# Mutating a minibinder against a mycobacterial glyoxalase-family protein

The target is a glyoxalase/bleomycin resistance protein/dioxygenase from Mycobacterium, and the binder is an 88-residue helical minibinder.

Target sequence: MTNLANLDCMNVQPIPEGYTSLTPFLVVDGAEAAISFYIDVFGATLVEKMAGPNDTIAHAELDFGHGRLQLSDPNPGYHLEAPGRTESVTHSVVFYCTDVDAVLARAQRAGATVREEAQTFVTGDRFGSIVDPFGQRWSIMTRVEDMDPAEREHRLASWGADNL

Starting binder: AMSEFQLWPARYIYRTGREAVDKYEKADDDDDDKKEARKEFVKTVSKLLDKFQEKLADAEDPDEADKVLRKYAYKISKAKQKARKKIS

Computed backbone of the complex, before any changes:
């Protein structure tokens, strides 16, 4: 029989299930639209949405499957400011997925700008880059070919040896 | 400056060299000839990694960066091959 005092000493998980040690928090002007964009383009699912004043999003969280993203509308009272519409950014998020080409195509149709078209490096990694409609920079990555370390090293050496 | 695509290969090239140096610094169950080969490898590749970072930082455009990436991918690979022949 479980002692009633032992029920008060339940296990604590300091890092809750479903989280890692790092979870990006983004400030986007138009967070409701951003939530829809991230669901449609990245296949995220909504975990939580908390309203703020004047139909804003005070806080929202999305589950990307292998990680989570949090976001809000701007809030000057907390010094939360959306990125500018300049070429410079202070951060970029890398989204690892199963099909970078499909993600880039969906992103572009949904209003993102493709910064770098997808390219595959000799190690079997395929990379593209976008700026979403909210000014957030994303790198989109897919490992398109697995190989053991010896084969990867051989391909890298051959690539480096080719006359530039 | 590098393109964003080039950041990934740059990190990969550095990591493969760094991991090999770390591996050989930890090895201590070889005979004296193999120990000397490992010390030479660690010295050589550590210099290559330093120079790689210096040259990459100095690259003025993506074409120049690509040449640096290819050059050091090759040089580190050759150093690894040379060490393996002496240690095997």
């Amino acid at each position: 029989m479980t002692n009633l005092a032992n029920l008060d000493c339940m296990n604590v998980q300091p890092i809750p299930e479903g989280y890692t040690s790092l979870t990006p928090f983004l400030v986007v002007d138009g967070a409701e639209a951003a939530i829809s964009f991230y669901i449609d383009v990245f296949g995220a699912t909504l975990v939580e949405k908390m309203a703020g004043p004047n139909d804003t999003i005070a806080h929202a969280e999305l589950d990307f499957g292998h990680g989570r993203l949090q976001l809000s509308d701007p809030n000057p009272g907390y010094h939360l400011e959306a990125p500018g519409r300049t070429e410079s950014v202070t951060h970029s998020v890398v989204f690892y997925c199963t099909d970078v080409d499909a993600v880039l195509a969906r992103a572009q149709r949904a209003g993102a700008t493709v910064r770098e078209e997808a390219q595959t490096f000799v190690t079997g990694d395929r990379f593209g880059s976008i700026v979403d409609p909210f000014g957030q920079r994303w790198s989109i990555m897919t490992r398109v070919e697995d190989m053991d370390p010896a084969e990867r090293e051989h391909r890298l050496a051959s690539w480096g040896a080719d006359n530039l | 400056a590098m393109s964003e695509f080039q950041l990934w290969p740059a990190r990969y090239i550095y990591r493969t060299g760094r991991e090999a140096v770390d591996k050989y610094e930890k090895a201590d169950d070889d005979d004296d000839d193999k120990k000397e080969a490992r010390k030479e490898f660690v010295k050589t590749v550590s210099k290559l990694l330093d120079k790689f970072q210096e040259k990459l930082a100095d690259a003025e455009d993506p074409d120049e960066a690509d040449k640096v990436l290819r050059k050091y991918a090759y040089k580190i690979s050759k150093a690894k091959q040379k060490a393996r022949k002496k240690i095997s």

The site has two parts. Binder helix 1 lies mainly against the target's strands, with Glu4 near target Arg115 and with Phe5, Trp8 and Pro9 over a hydrophobic patch of target Phe121, Phe127 and Met141. Binder helix 3 follows a target helix, from Trp159 near one end to Glu153 near the other.

All structures and binding outcomes here are computed predictions, not lab measurements. Each design is compared with the parent sequence, meaning the best one so far.

## Design 1: E4D

What does E4D do to complex formation?

Result: It is predicted to leave complex formation essentially unaffected, so the parent sequence stays.

Binder Glu4 forms a salt bridge with target Arg115, hydrogen bonds to Ser129 and Ser139, and rests against Phe127. Aspartate, one carbon shorter, loses Ser139 and Phe127 but keeps the others and adds a salt bridge to target Arg137. The gains and losses plausibly cancel.

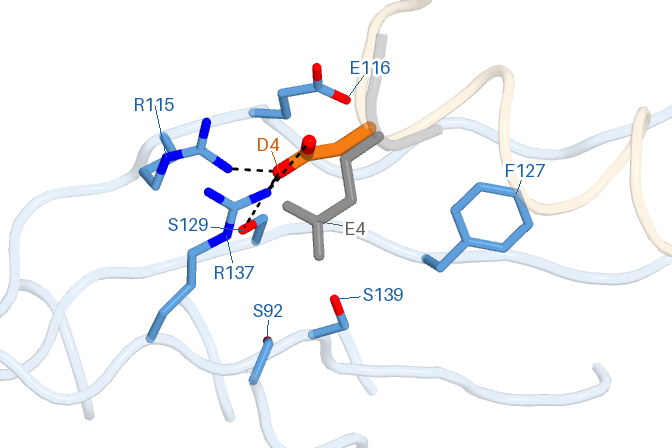
E4D, with the old side chain in gray, the new one in orange, and target residues including Arg115, Ser129 and Arg137 in blue. Each close-up shows one of several predicted models, with close polar atoms joined by dashes; the text follows the consensus of the predictions, so the two can differ.

## Design 2: L69I and K80Q

Do L69I and K80Q weaken the interaction?

Result: No, the predicted interaction is about the same, and neither mutation is kept.

Isoleucine at binder position 69 meets target Trp159 as leucine does. Gln80 gives up the lysine's salt bridge to target Glu153 but stays against that residue. Nearby contacts shift in both directions, and the salt bridge appears dispensable in this setting.

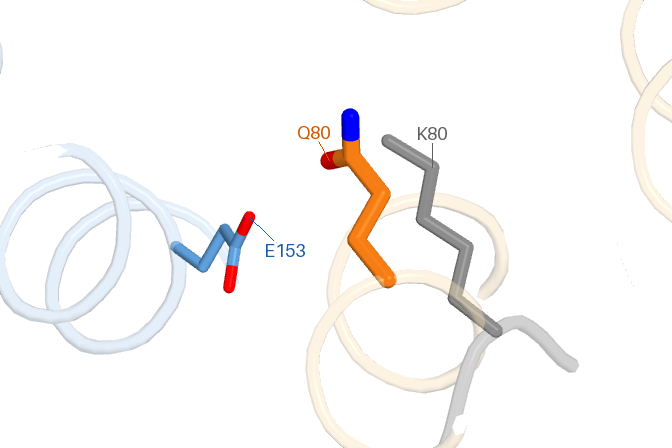
K80Q beside target Glu153.

## Design 3: W8F, D66E, R70N and S77K

What are W8F, D66E, R70N and S77K likely to do to binding?

Result: They are predicted to diminish it greatly, and all are dropped.

In the parent sequence, Trp8 covers target Met141, Asp66 grazes Trp159, Arg70 hydrogen bonds to the Trp159 backbone, and Ser77 sits against Ala157. The mutant cannot be placed reliably on the target, so its contacts are unknown. Smaller side chains at 8 and 70 or a longer one at 77 could each do harm, but none can be singled out.

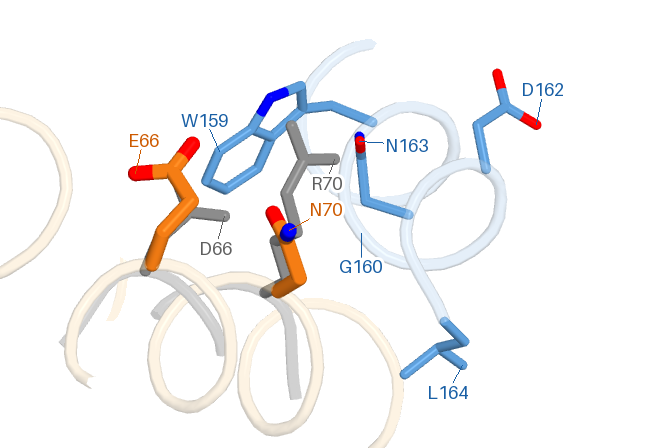
R70N and D66E near target Trp159, Gly160 and Asn163.

## Design 4: L69A and R70N

Is the effect of L69A with R70N on affinity positive, negative or null?

Result: Strongly negative in the prediction, so the parent sequence stands.

Binder Leu69 and Arg70 both lie against target Trp159. Shortening them together probably leaves its large indole ring poorly covered, although there is no trustworthy model of the mutant complex to confirm it.

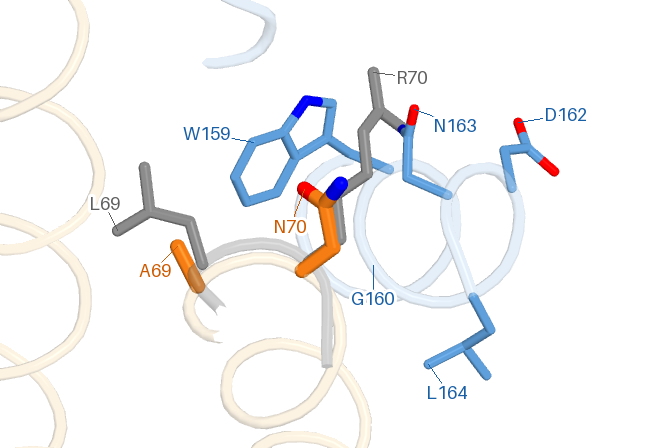
R70N and L69A near target Trp159 and Gly160.

## Design 5: D66L

Suppose D66L goes in. What happens to binding?

Result: Predicted binding decreases, and Asp66 stays.

Binder Asp66 only brushes target Trp159, and a leucine might seem a natural partner for that ring. Yet the mutant's placement is uncertain, and so faint an original contact does not explain the loss.

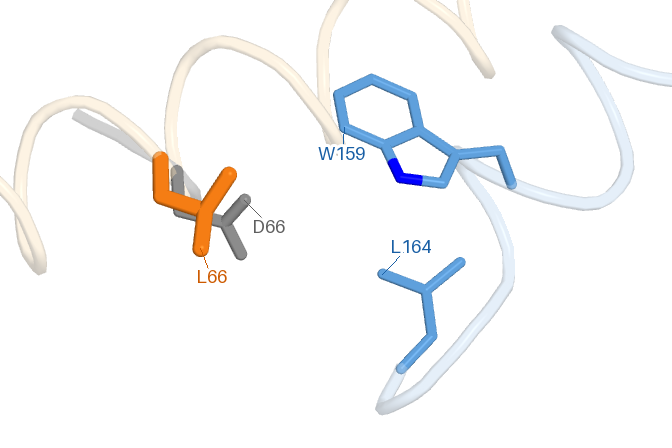
D66L with target Trp159 and Leu164.

## Design 6: Y74F

How does Y74F affect complex formation?

Result: Complex formation is predicted to be about as favourable as before, and the mutation is not kept.

Both rings at binder position 74 lie over target Gly160 and Ala161, whose small size lets an aromatic group approach the helix closely. Phenylalanine also reaches target Leu164, and binder Trp8 gains a hydrogen bond to target Asp125, without clear benefit. The tyrosine hydroxyl seems unnecessary.

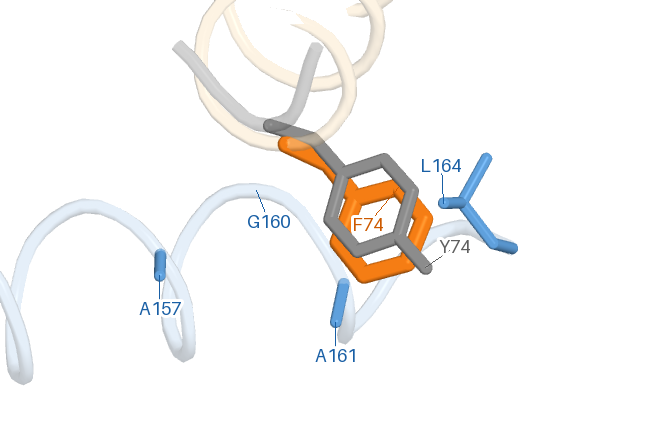
Y74F with target Gly160, Ala161 and Leu164.

## Design 7: E4D and K67R

Does E4D with K67R weaken the interaction?

Result: No, the modelled interaction is essentially unaffected, and the parent sequence remains.

Binder Asp4 again pairs with target Arg115 and Arg137, this time without the serine hydrogen bonds, which suggests that its charge matters more than they do. Neither lysine nor arginine at binder position 67 holds a lasting contact with the target.

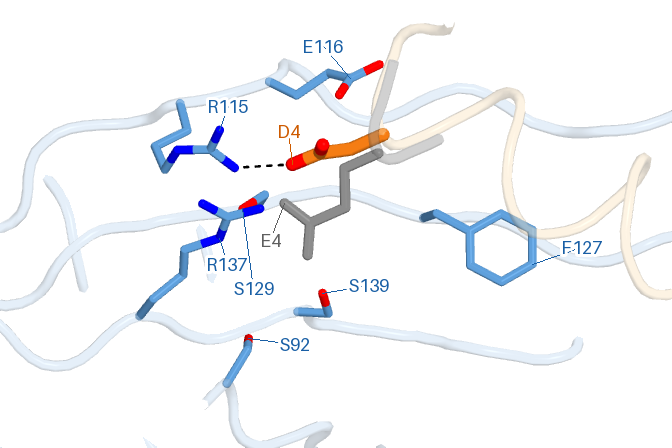
E4D among target Arg115, Glu116 and Arg137.

## Design 8: S3T and K67V

What are S3T and K67V likely to do to binding?

Result: They are predicted to enhance it, and both enter the parent sequence.

Binder residue 3 just skims target Glu116 as either serine or threonine, and residue 67 has no persistent target partner before or after. The contacts do not explain the gain. An effect on the binder's own fold is possible, from either mutation.

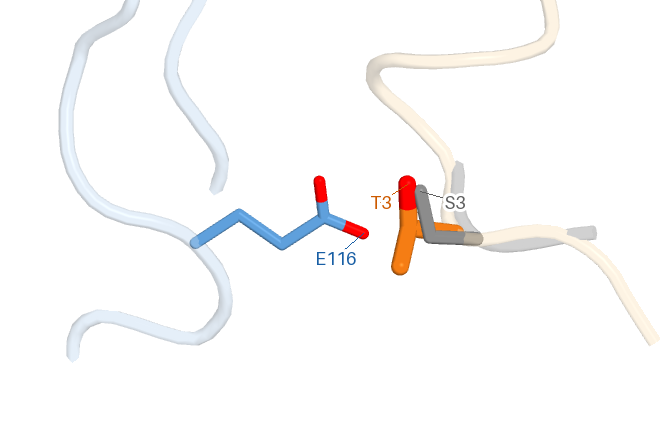
S3T beside target Glu116.

## Design 9: P9V

Is the effect of P9V on affinity positive, negative or null?

Result: Positive, with a large predicted gain. Val9 is carried forward.

Binder Pro9 rests on target Phe121. Valine keeps that contact and also reaches target Trp159, linking the two parts of the site. It also restores the backbone NH that proline lacks, so a more regular helix 1 may contribute alongside the hydrophobic fit.

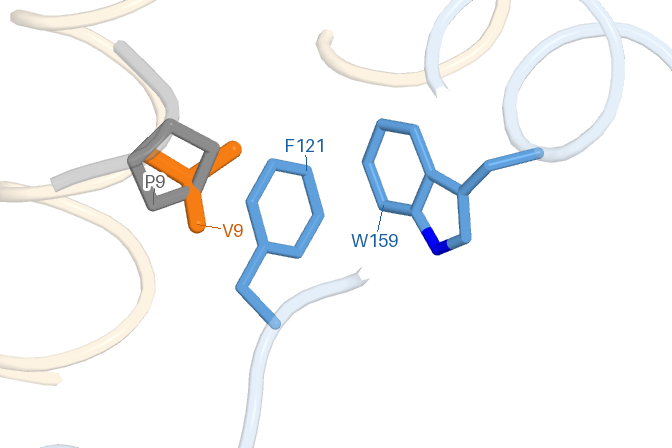
P9V with target Phe121 and Trp159.

## Design 10: A1G, Q81L, A83V and R84I

What happens to binding when A1G, Q81L, A83V and R84I are introduced?

Result: Predicted binding increases, and all four join the parent sequence.

Binder Gln81 has no stable target contact, whereas Leu81 settles against target Glu153 and His154. Arg84, salt-bridged to Glu153 at the start, hardly reaches it by now, so isoleucine gives up little. Binder positions 1 and 83 stay off the interface.

Elsewhere, binder Ser77 gains a hydrogen bond to target Glu153, while the lost contacts include that of Val9 with target Trp159. Leu81 is a tempting explanation because it extends the contact between the helices, but it is not tested alone.

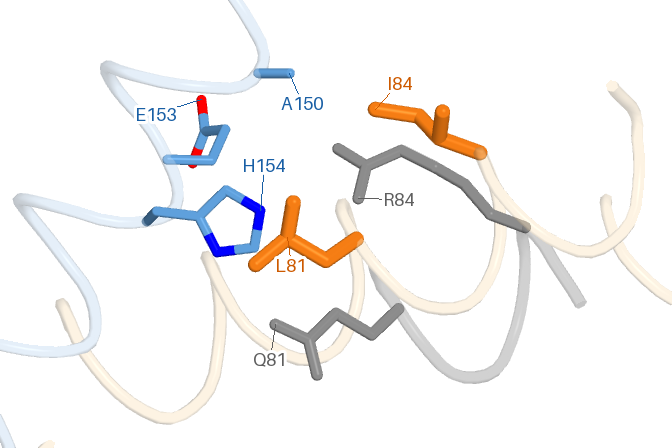
Q81L and R84I near target Ala150, Glu153 and His154.

## Design 11: E4D and R70H

What do E4D and R70H do to complex formation?

Result: Complex formation is predicted to be disfavoured, and neither is kept.

Binder Asp4 holds on to target Arg115 but loses the glutamate's links to Arg137 and Ser139. His70 hydrogen bonds to target Trp159 and Asn163, but lacks the arginine's bond to the Trp159 backbone. The earlier tolerance of E4D points toward R70H, though aspartate's missing Arg137 salt bridge could also matter here.

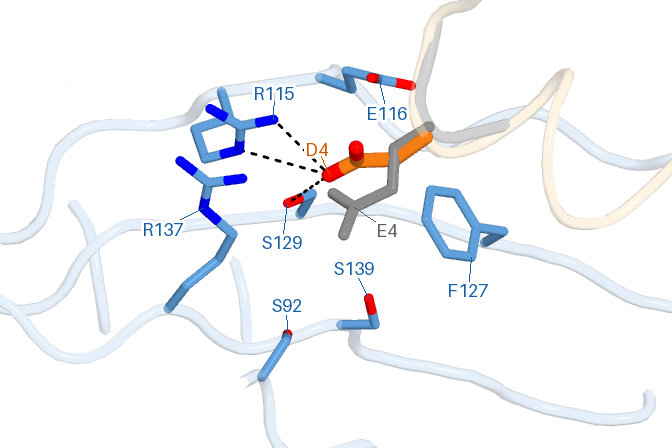
E4D with target Arg115, Arg137 and Ser139.

## Design 12: V9F and K78W

Do V9F and K78W weaken the interaction?

Result: Yes, the predicted interaction is far weaker, and both are dropped.

Binder Phe9 touches target Leu156 and Trp159 as well as Phe121, while Trp78 loses the lysine's contact with target Ala157. The phenyl ring may be too bulky for a space that suits valine, though the mutations cannot be separated. Touching more residues does not guarantee a better fit.

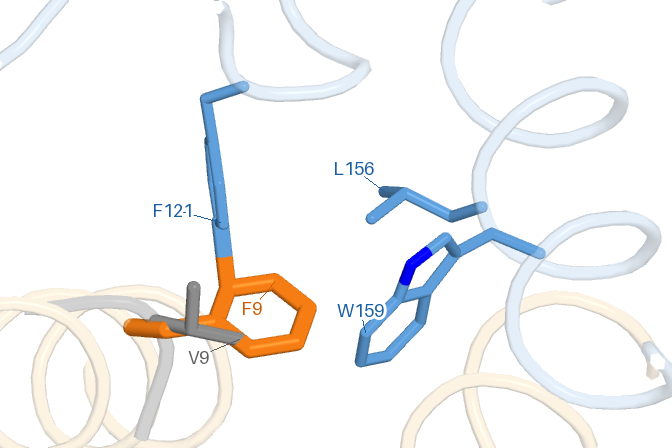
V9F among target Phe121, Leu156 and Trp159.

## Design 13: E4W

What is E4W likely to do to binding?

Result: It is expected to diminish it, so Glu4 stays.

Tryptophan still contacts target Phe127 and hydrogen bonds to Ser139, but forfeits the salt bridges to Arg115 and Arg137 and the bond to Ser129. Since aspartate alone is tolerated in the starting binder, the lost negative charge is the likely cause.

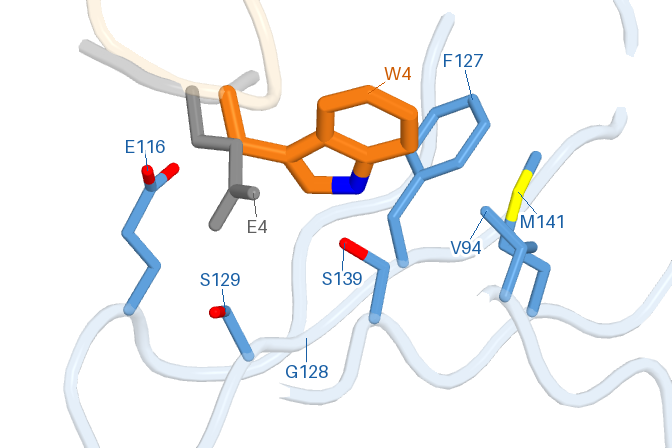
E4W with target Phe127, Ser129 and Ser139.

## Design 14: Y74F

In the current parent sequence, is the effect of Y74F on affinity positive, negative or null?

Result: Essentially null in the prediction, and Tyr74 stays.

Binder Phe74 preserves the contacts with target Ala157, Gly160 and Ala161 and again adds Leu164. In both backgrounds, the shared ring appears to do the work.

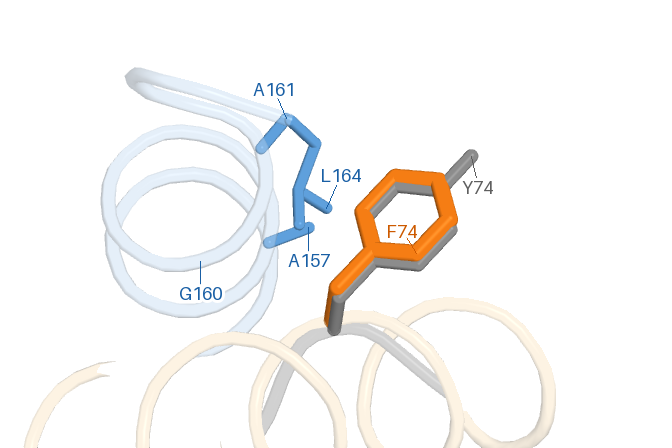
Y74F near target Ala157, Gly160, Ala161 and Leu164.

## Design 15: R70H and K80I

Suppose R70H and K80I go in together. What happens to binding?

Result: Computed binding decreases, and the parent sequence is unchanged.

Binder His70 stays against target Trp159, Gly160 and Asn163 without the backbone hydrogen bond. Ile80 touches target Glu153 but cannot pair with its charge, and new contacts elsewhere do not compensate. Design 2 tolerates losing that salt bridge, making position 70 the likelier cause.

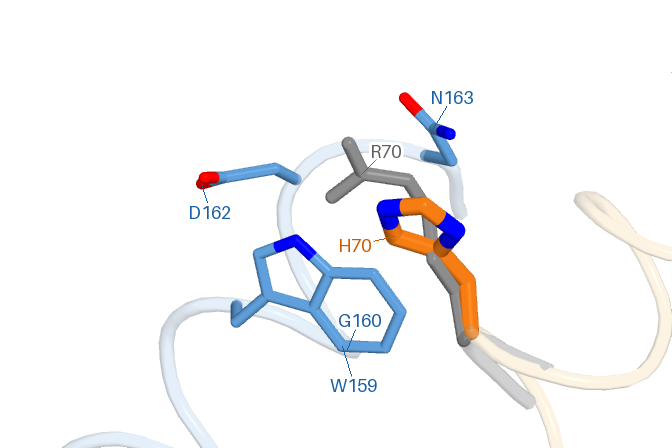
R70H beside target Trp159, Gly160 and Asn163.

## Design 16: R70Q

How does R70Q affect complex formation?

Result: Complex formation is predicted to be disfavoured, so Arg70 stays.

Here binder position 70 changes alone. Glutamine keeps the hydrogen bond to the target Trp159 backbone, touches the same neighbours and adds a bond to Asn163, so its own contacts do not explain the decline. Arginine's length or positive charge may be what counts, as asparagine, histidine and glutamine are all shorter and largely neutral.

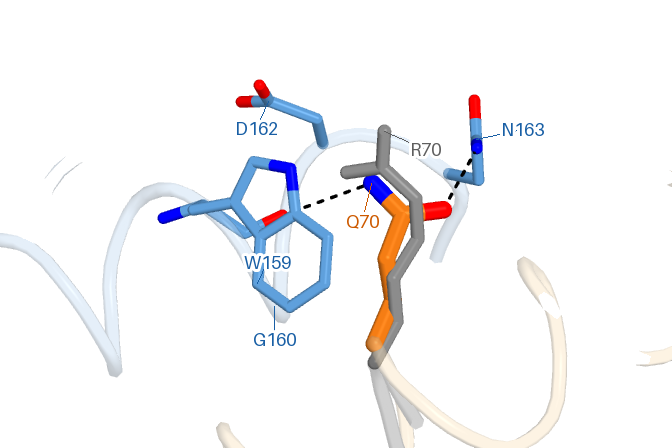
R70Q with target Trp159, Gly160, Asp162 and Asn163.

## Design 17: D66N

Does D66N weaken the interaction?

Result: No, the predicted interaction hardly changes, and the mutation is not kept.

Binder Asn66 remains at the rim, in glancing contact with target Trp159 and now Asn163. Set beside D66L, this suggests that a small polar residue suits the position, with or without a charge.

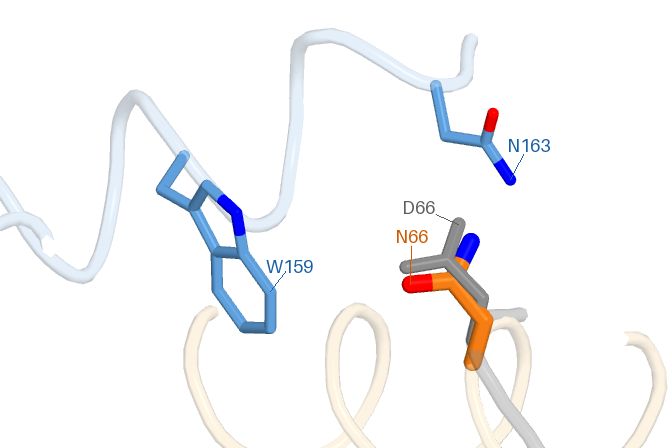
D66N near target Trp159 and Asn163.

## Design 18: W8V and S77T

What are W8V and S77T likely to do to binding?

Result: They are predicted to diminish it sharply, and both are dropped.

Binder Trp8 spans target Phe121, Asp125 and Met141, while the much smaller valine reaches only Met141 and Phe127. Thr77 retains serine's contacts with target Glu153 and Ala157, but binder Lys78 loses Ala157 and Leu81 loses Glu153. A gap at position 8, crowding by threonine's extra methyl group, or both could be responsible.

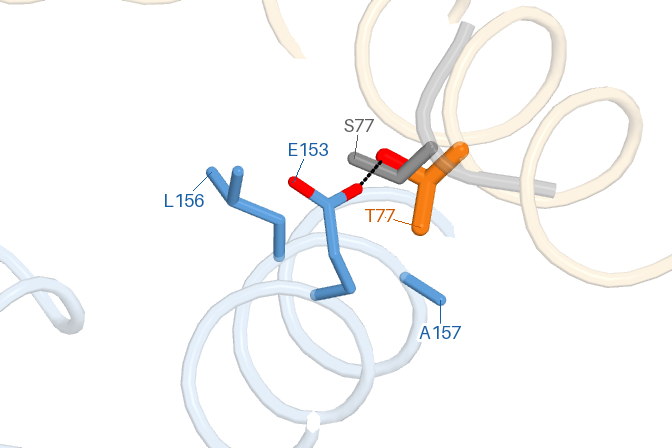
S77T with target Glu153, Leu156 and Ala157.

## The best sequence and what the target wants

Design 10 is the best overall and is predicted to bind far better than the start. It carries A1G, S3T, P9V, K67V, Q81L, A83V and R84I.

Final binder: GMTEFQLWVARYIYRTGREAVDKYEKADDDDDDKKEARKEFVKTVSKLLDKFQEKLADAEDPDEADVVLRKYAYKISKAKLKVIKKIS

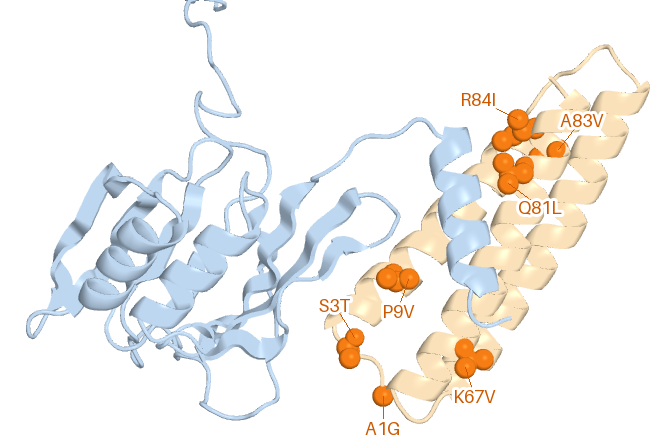
The final complex, with the target in pale blue, the binder in pale orange and the side chains that differ from the start as orange spheres.

On binder helix 1, the predictions favour an acidic residue at 4, facing target Arg115 and Arg137. Phe5 and Trp8 cover the hydrophobic patch around target Phe121, and Tyr12 reaches target Leu156, although positions 5 and 12 are never varied. Valine in place of proline at 9 is the only mutation shown to improve predicted binding by itself.

On binder helix 3, they favour arginine at 70 and a sizeable aliphatic residue at 69, which join Ala73 around target Trp159. Either tyrosine or phenylalanine serves at 74, over target Gly160 and Ala161. The best design also places a small serine at 77 and a leucine at 81 against target Glu153, while the charge at 80 appears negotiable.

The predictions argue against tryptophan at binder position 4, leucine at 66 and shorter substitutes for Arg70. With less certainty, because the mutations come in groups, they also discourage shrinking Trp8 or Leu69 and enlarging Val9, Ser77 or Lys78.